Editing a minibinder against a Rap1a immunity protein domain

The target was a Rap1a immunity protein domain-containing protein from Alphaproteobacteria.

Target sequence, possibly one domain of the protein: MMKRLFFFALLFLSLPKQDVFAFEDRRTVELMLVGCRFQAQRPAPVRDAEWSQSFECRDALRTIVADGRRQPKFLSSCVPDSVTEHEIARAVVQILERNPERFKERFDIRATTALHEAWPCP

Starting minibinder, 68 residues: PSEEVREIVEGLIEHPDDVVYELLKYLAIDAKFSVETMKEILNELLRQPKKISPEKIQTVKDFIKKMQ

Predicted complex (target, then binder):
């Protein structure tokens, strides 16, 4: 009895979570693309508001990229370490702007699918 | 069922209805899943009736009906 409980407790503490959907951000493509267009630029934007919106995009994409290899195969992305955050934003903007009729959809889901298109895992 | 269908079913179980609807759109529009494959997903959901709300099942059924 105690050995079984101890074994289960160790398993919960040591096992990484796999294949977990984490779509909790309700911001739309339309809202996030403002900052993502700035983030895609090289050089940095001039105004403080443009910097702030650019950082919102950067931070959102950092989270999505970090989760990419843990997504199910139909959503997974494998962005190489050599790819810059500006290049990531540029790819996402280019893909999402192909479908302006979908700009009211959720950015977290649409950006995940864009990264899957641009950098599918093998 | 395939591993892919199983992963999709687990994702649909874990998420609220508005996320589920967006994932269904991705599968049908972007991933180009056939109506037949979407029906396989529905059938697998139905094999797990204690894990999924009837409302979520109805959302999937309604989506597949609109595809036809």

All structures were computed, and every effect on binding was judged from those modelled interfaces rather than measured.

The first variant combined H15M in a binder loop with D18S and K25L in helix 2. The starting design had no reliable placement on the target, so the old residues had no assignable contacts. The variant was predicted to bind worse. It could not be placed reliably either, leaving the decline unexplained, and the starting design remained the parent, the best design so far and the basis for further edits.

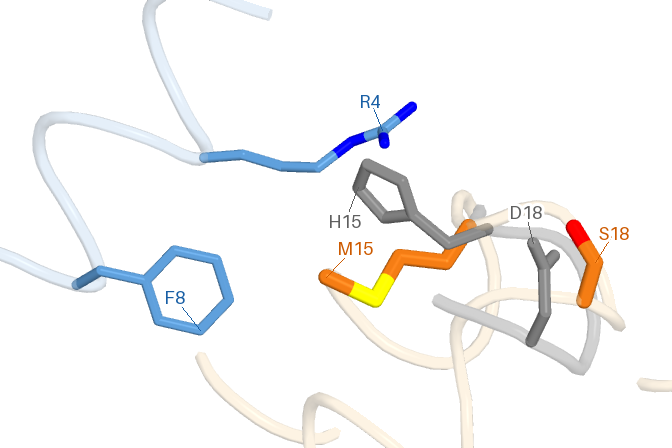
Binder edits H15M and D18S are shown near target Arg4 and Phe8, with the old binder laid onto the new pose, old side chains gray, new ones orange and target residues blue. Each close-up shows one of several predicted models, with close polar atoms joined by dashes; only those that persist from model to model count as bonds in the text.

E7N replaced a glutamate in helix 1, also without known partners, with a shorter, uncharged asparagine. This edit was predicted to be neutral. The binder's position stayed uncertain, and the parent was kept.

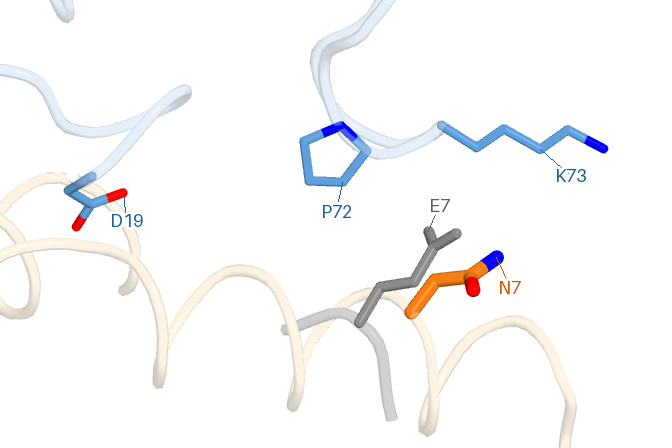
Binder edit E7N is shown with target Asp19, Pro72 and Lys73.

H15L in the loop came together with I29R and A31R in helix 2, again at sites with no established contacts. The combination was predicted to boost binding greatly and became the parent. The binder now had a defined position, with its Leu15 against target Phe23, Pro72 and Phe74. Its Arg29 formed a salt bridge with target Glu105, despite the nearby positive charge of target Arg102, while its Arg31 only grazed target Phe74 and His116. Leucine plausibly suited the nonpolar rings better than the more polar histidine, and Arg29 offered a charge pairing unavailable to isoleucine, but no single edit could be credited.

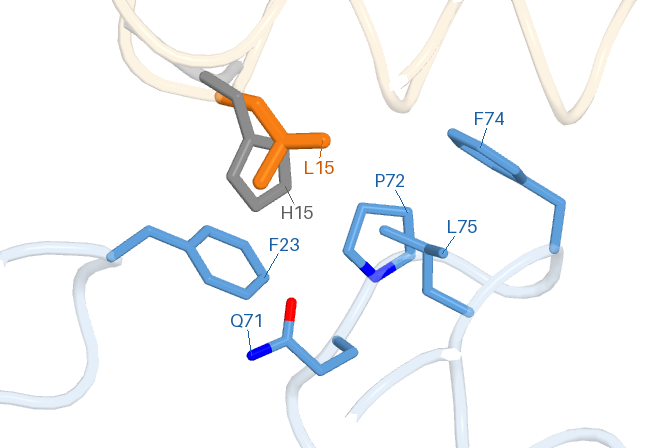
Binder edit H15L is shown with target Phe23, Gln71, Pro72, Phe74 and Leu75, the old binder laid onto the new pose.

E55K reversed the charge of a helix 4 residue that had no persistent contact with the target. It was predicted to be helpful and was carried forward. The lysine found no lasting partner either, so direct contacts did not explain the gain.

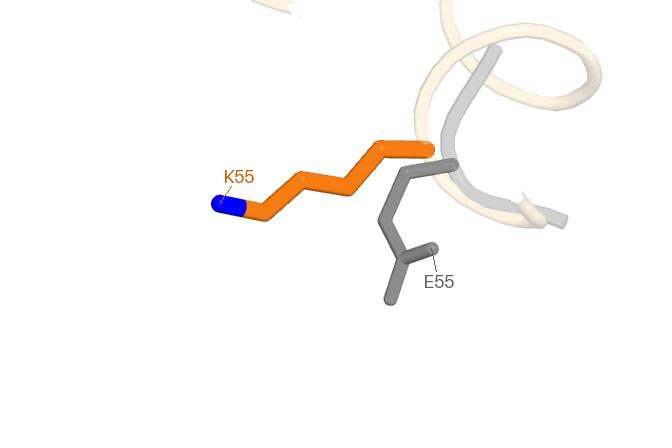
Binder edit E55K is shown, with no target residue near enough to draw.

In helix 1, I8M changed an isoleucine that rested against target Phe74. The variant was predicted to bind much worse and was dropped. Methionine still reached Phe74, but binder Leu15 lost its contact with target Phe23. The longer, more flexible side chain may have disturbed how the neighboring nonpolar residues fitted together.

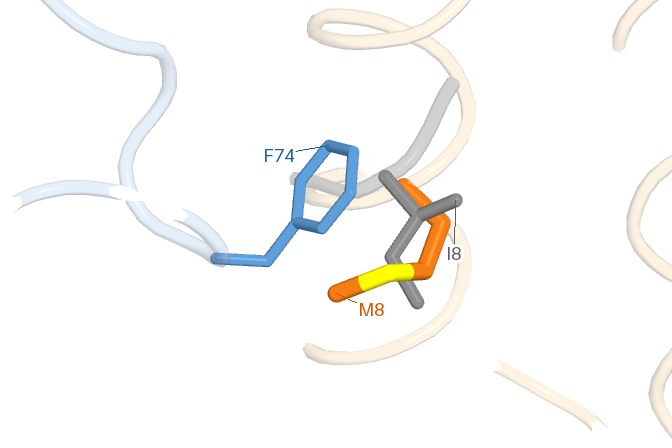
Binder edit I8M is shown beside target Phe74.

K25A trimmed a helix 2 lysine that only brushed target Glu105. Predicted to be harmless but no improvement, it was not adopted. Alanine made no consistent contact; elsewhere, binder Glu22 settled against target Arg106 and binder Tyr26 lost touch with target Leu75. The lysine apparently contributed little.

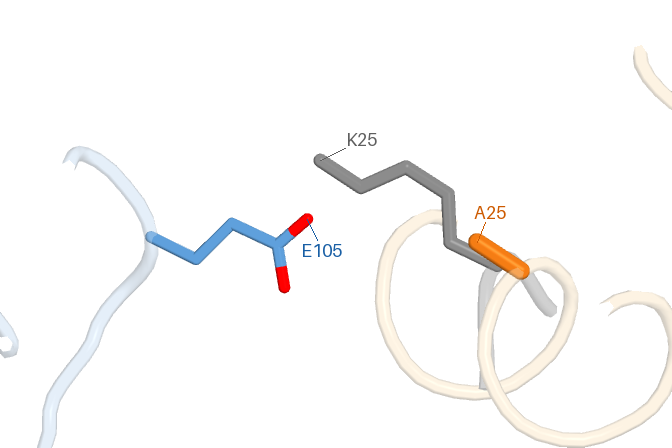
Binder edit K25A is shown beside target Glu105.

Y26F removed the hydroxyl from a helix 2 tyrosine that lay against target Leu75 and Thr113. This was predicted to be strongly deleterious, and tyrosine stayed. Phenylalanine retained only the Thr113 contact. The hydroxyl may have helped seat the ring on this partly polar surface. Losing Leu75 was an incomplete explanation, however, because the same contact had disappeared with K25A at no evident cost.

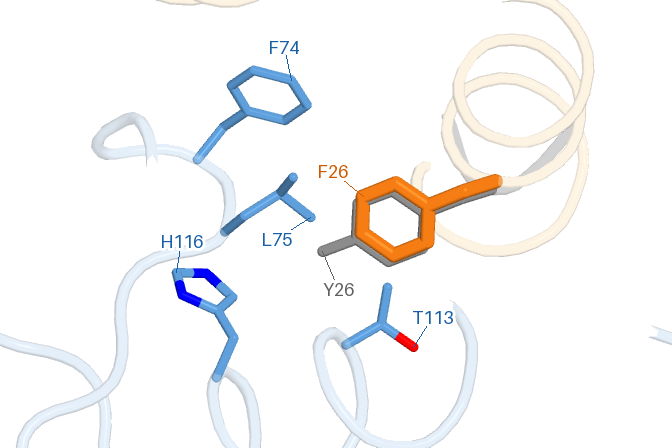
Binder edit Y26F is shown with target Phe74, Leu75, Thr113 and His116.

K25S put a small polar residue in place of the lysine at the edge of target Glu105. Predicted binding was essentially unchanged, and the parent stood. Serine had no regular partner, binder Arg29 came to lie against target Arg102, and binder Glu22 was no longer close to the like-charged target Glu105. Together with the alanine result, this suggested that position 25 needed neither length nor charge.

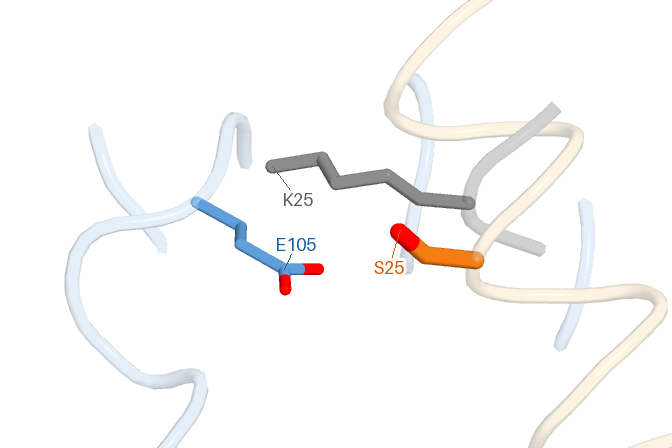
Binder edit K25S is shown beside target Glu105.

V19F enlarged a helix 2 valine that nestled against target Phe23 and Ile109. The edit was predicted to diminish binding sharply and was rejected. The binder could no longer be placed with confidence. Although phenylalanine is also hydrophobic, its ring was probably too bulky for the space that valine occupied.

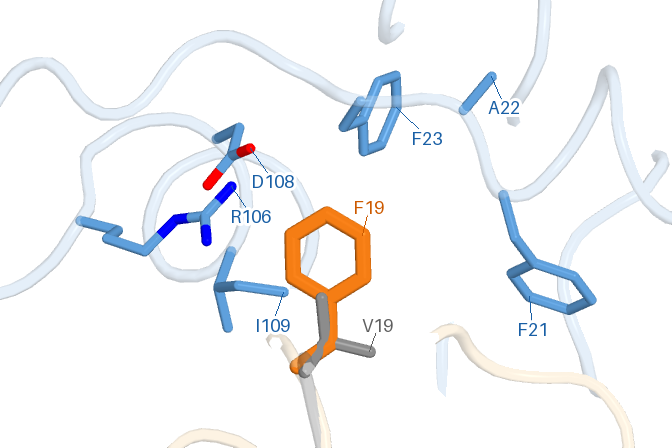
Binder edit V19F is shown among target residues including Phe21, Phe23, Arg106 and Ile109.

F33L altered a binder loop residue with no sustained target contact. The variant was predicted to bind better and became the parent. Leu33 likewise stayed off the target, but binder Arg31 gained a hydrogen bond to the backbone of target Phe74. A smaller side chain in the loop may have let the nearby end of helix 2 settle more favorably, an indirect route to a better interface.

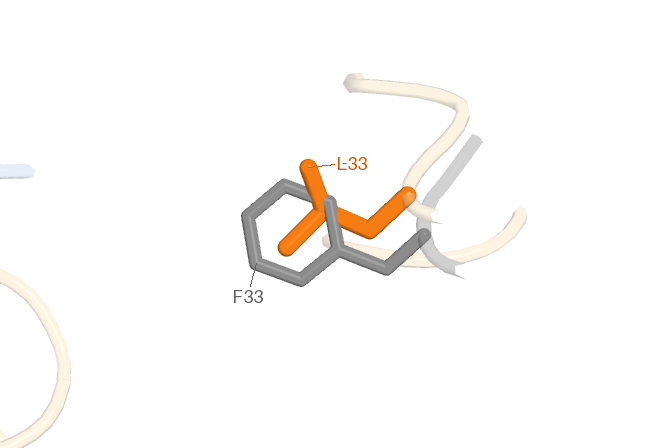
Binder edit F33L is shown, with no target residue within drawing range.

P1M replaced the binder's N-terminal proline, which had no stable partner on the target. The change was predicted to be neutral and was left out. Methionine made no lasting contact either, consistent with a terminus that played little part in the interface.

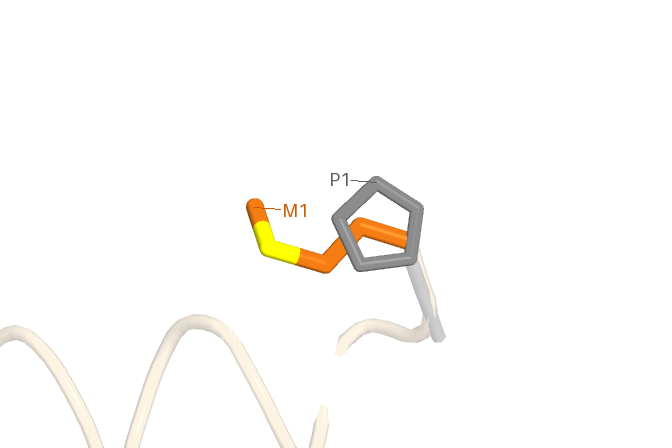
Binder edit P1M is shown, with no target residue close enough to include.

V19A shortened the binder valine that touched target Phe23 and Ile109. It was predicted to be very harmful, so valine was retained. Alanine kept Phe23 but no longer reached Ile109, and binder Leu15 lost target Phe74. With both a larger and a smaller side chain faring badly, this site appeared to demand a close match in size.

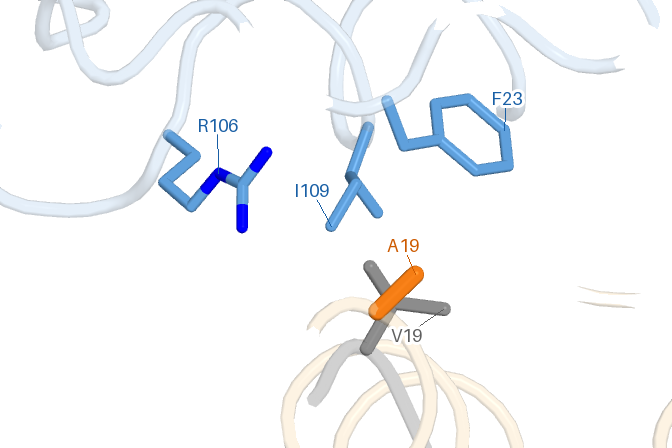
Binder edit V19A is shown with target Phe23, Arg106 and Ile109.

L15V, E22Q and L27Q were made together. In the parent, loop residue Leu15 contacted target Phe21, Phe23, Pro72 and Phe74. On helix 2, Glu22 leaned on target Ile109 near the like-charged target Glu105, and Leu27 met target Phe74. This variant was predicted to bind far worse and was discarded. No dependable binding position remained. Shortening Leu15 and putting a polar amide at position 27 could both have weakened nonpolar packing, outweighing any relief of charge repulsion at position 22, but their effects could not be separated.

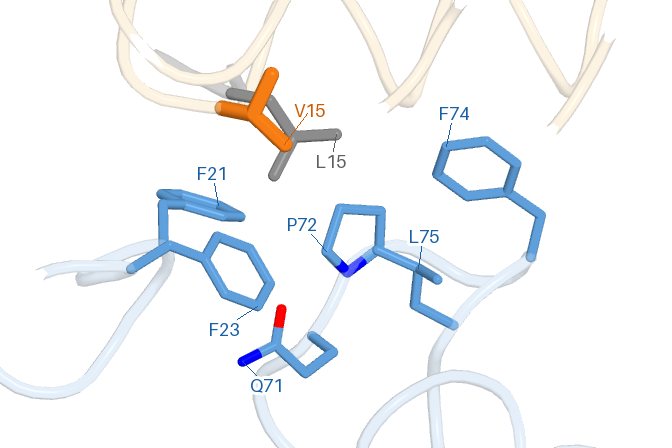
Binder edit L15V is shown among target residues including Phe21, Phe23, Pro72 and Phe74.

Another variant joined E7D, L15I and R31K. Binder Glu7 had lain against target Lys73, Leu15 had spanned the same cluster of target rings, and Arg31 had hydrogen-bonded to the backbone of target Phe74. The set was predicted to be deleterious and was not kept. Asp7 still touched Lys73, but Ile15 held only Phe21 and Pro72, and Lys31 lost the hydrogen bond and merely skimmed target His116. Isoleucine branches closer to the backbone than leucine, and lysine lacks arginine's broad hydrogen-bonding group. Shape thus seemed to matter even with charge and hydrophobicity preserved, though no edit was isolated.

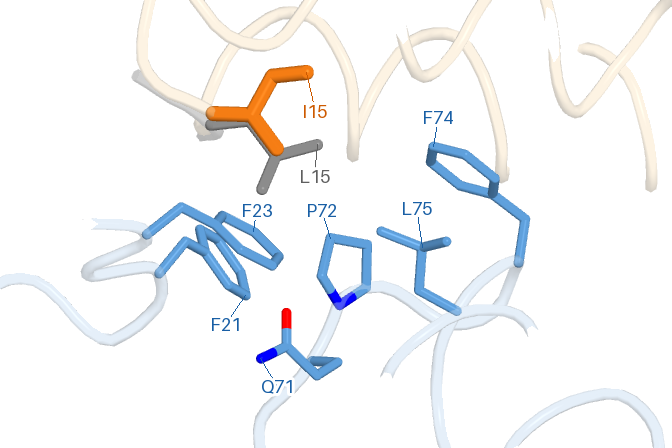
Binder edit L15I is shown among target residues including Phe21, Phe23, Pro72 and Phe74.

D18E lengthened a helix 2 aspartate that formed a salt bridge with target Arg26. The edit was predicted to be harmless, with no gain to displace the parent. Glutamate gave up the bridge and made only glancing contact with target Arg106, suggesting that this charge pair was dispensable.

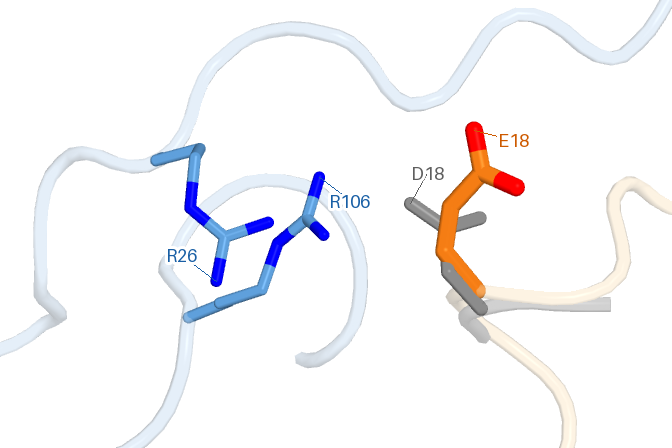
Binder edit D18E is shown with target Arg26 and Arg106.

E14F exchanged a helix 1 glutamate, which sat against target Phe21, for an aromatic residue. It was predicted to diminish binding and was set aside. The new ring made no persistent target contact, perhaps because it could not adopt the orientation available to the flexible glutamate.

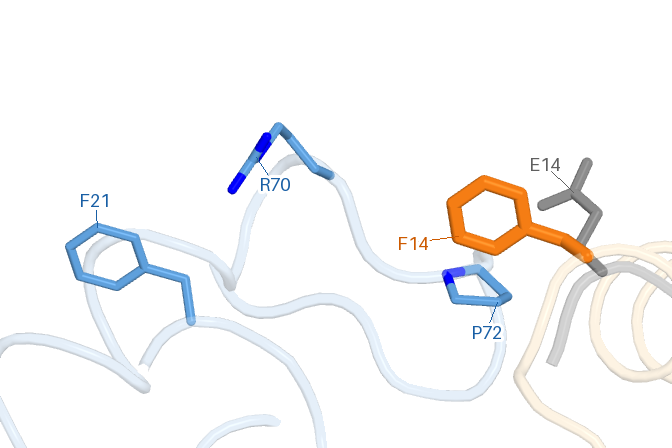
Binder edit E14F is shown with target Phe21, Arg70 and Pro72.

E7D, L15V and V19N changed, respectively, the binder residues touching target Lys73, the target's ring cluster, and target Phe23 and Ile109. Together they were predicted to be severely harmful, and the parent was kept. Asp7 only grazed target Lys73 and Phe74, and Val15 retained just target Phe21. Asn19 kept Phe23 and hydrogen-bonded to the backbone of Phe21, but lost Ile109. Elsewhere, binder Leu23 switched from target Leu75 to Phe21, binder Tyr26 gained target Phe74, binder Asp18 lost its bridge to target Arg26, and binder Glu22 moved away from target Glu105. The interface seemed to have shifted, with the new contacts failing to make up for lost nonpolar packing, although the share of each edit was unknown.

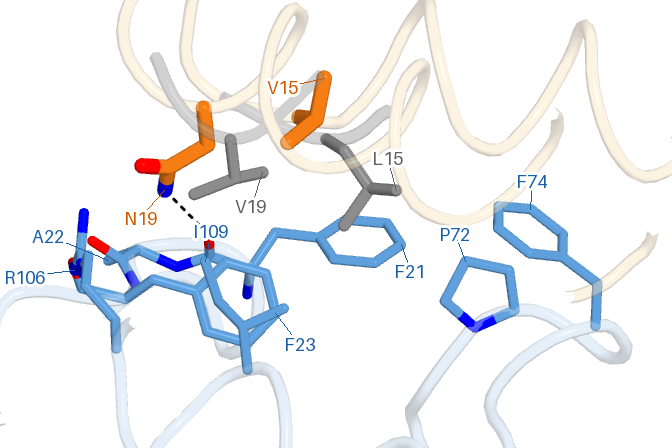
Binder edits L15V and V19N are shown among target residues including Phe21, Phe23, Pro72, Phe74 and Ile109.

The best design overall carried H15L, I29R, A31R, F33L and E55K. It had a confidently modelled interface and was predicted to bind far better than the start.

Final sequence: PSEEVREIVEGLIELPDDVVYELLKYLARDRKLSVETMKEILNELLRQPKKISPKKIQTVKDFIKKMQ

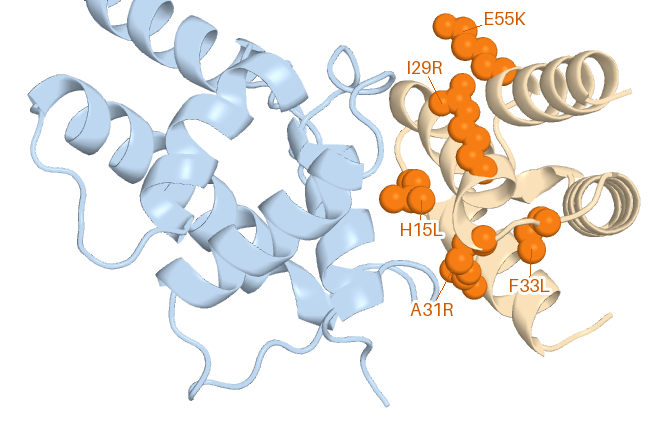
The whole final complex is shown with the target pale blue, the binder pale orange and side chains that differ from the start as orange spheres.

Against this target, the predictions favored closely fitted nonpolar side chains over its loop residues Phe21, Phe23, Pro72, Phe74 and Leu75 and its helical residues Ile109 and Thr113. On the binder, single edits supported isoleucine over methionine at position 8, valine over both alanine and phenylalanine at 19, and tyrosine over phenylalanine at 26. Leu15 lay at the center of the ring cluster, though it was tested only in combinations, and binder Leu23 and Leu27 completed the nonpolar face.

Around that face, the favored design paired binder Arg29 with target Glu105 and binder Asp30 with target Arg102, and used binder Arg31 to reach the backbone of target Phe74. Binder Asp18 and Lys25 also formed salt bridges in the final model, with target Arg26 and Glu105, yet single edits at those sites had been neutral. Binder Leu33 and Lys55 were predicted to be beneficial without direct contact. The predictions argued against resizing the central nonpolar residues or placing phenylalanine at position 14 and, on the weaker evidence of combined edits, against beta-branched residues at 15 or polar ones at 19 and 27.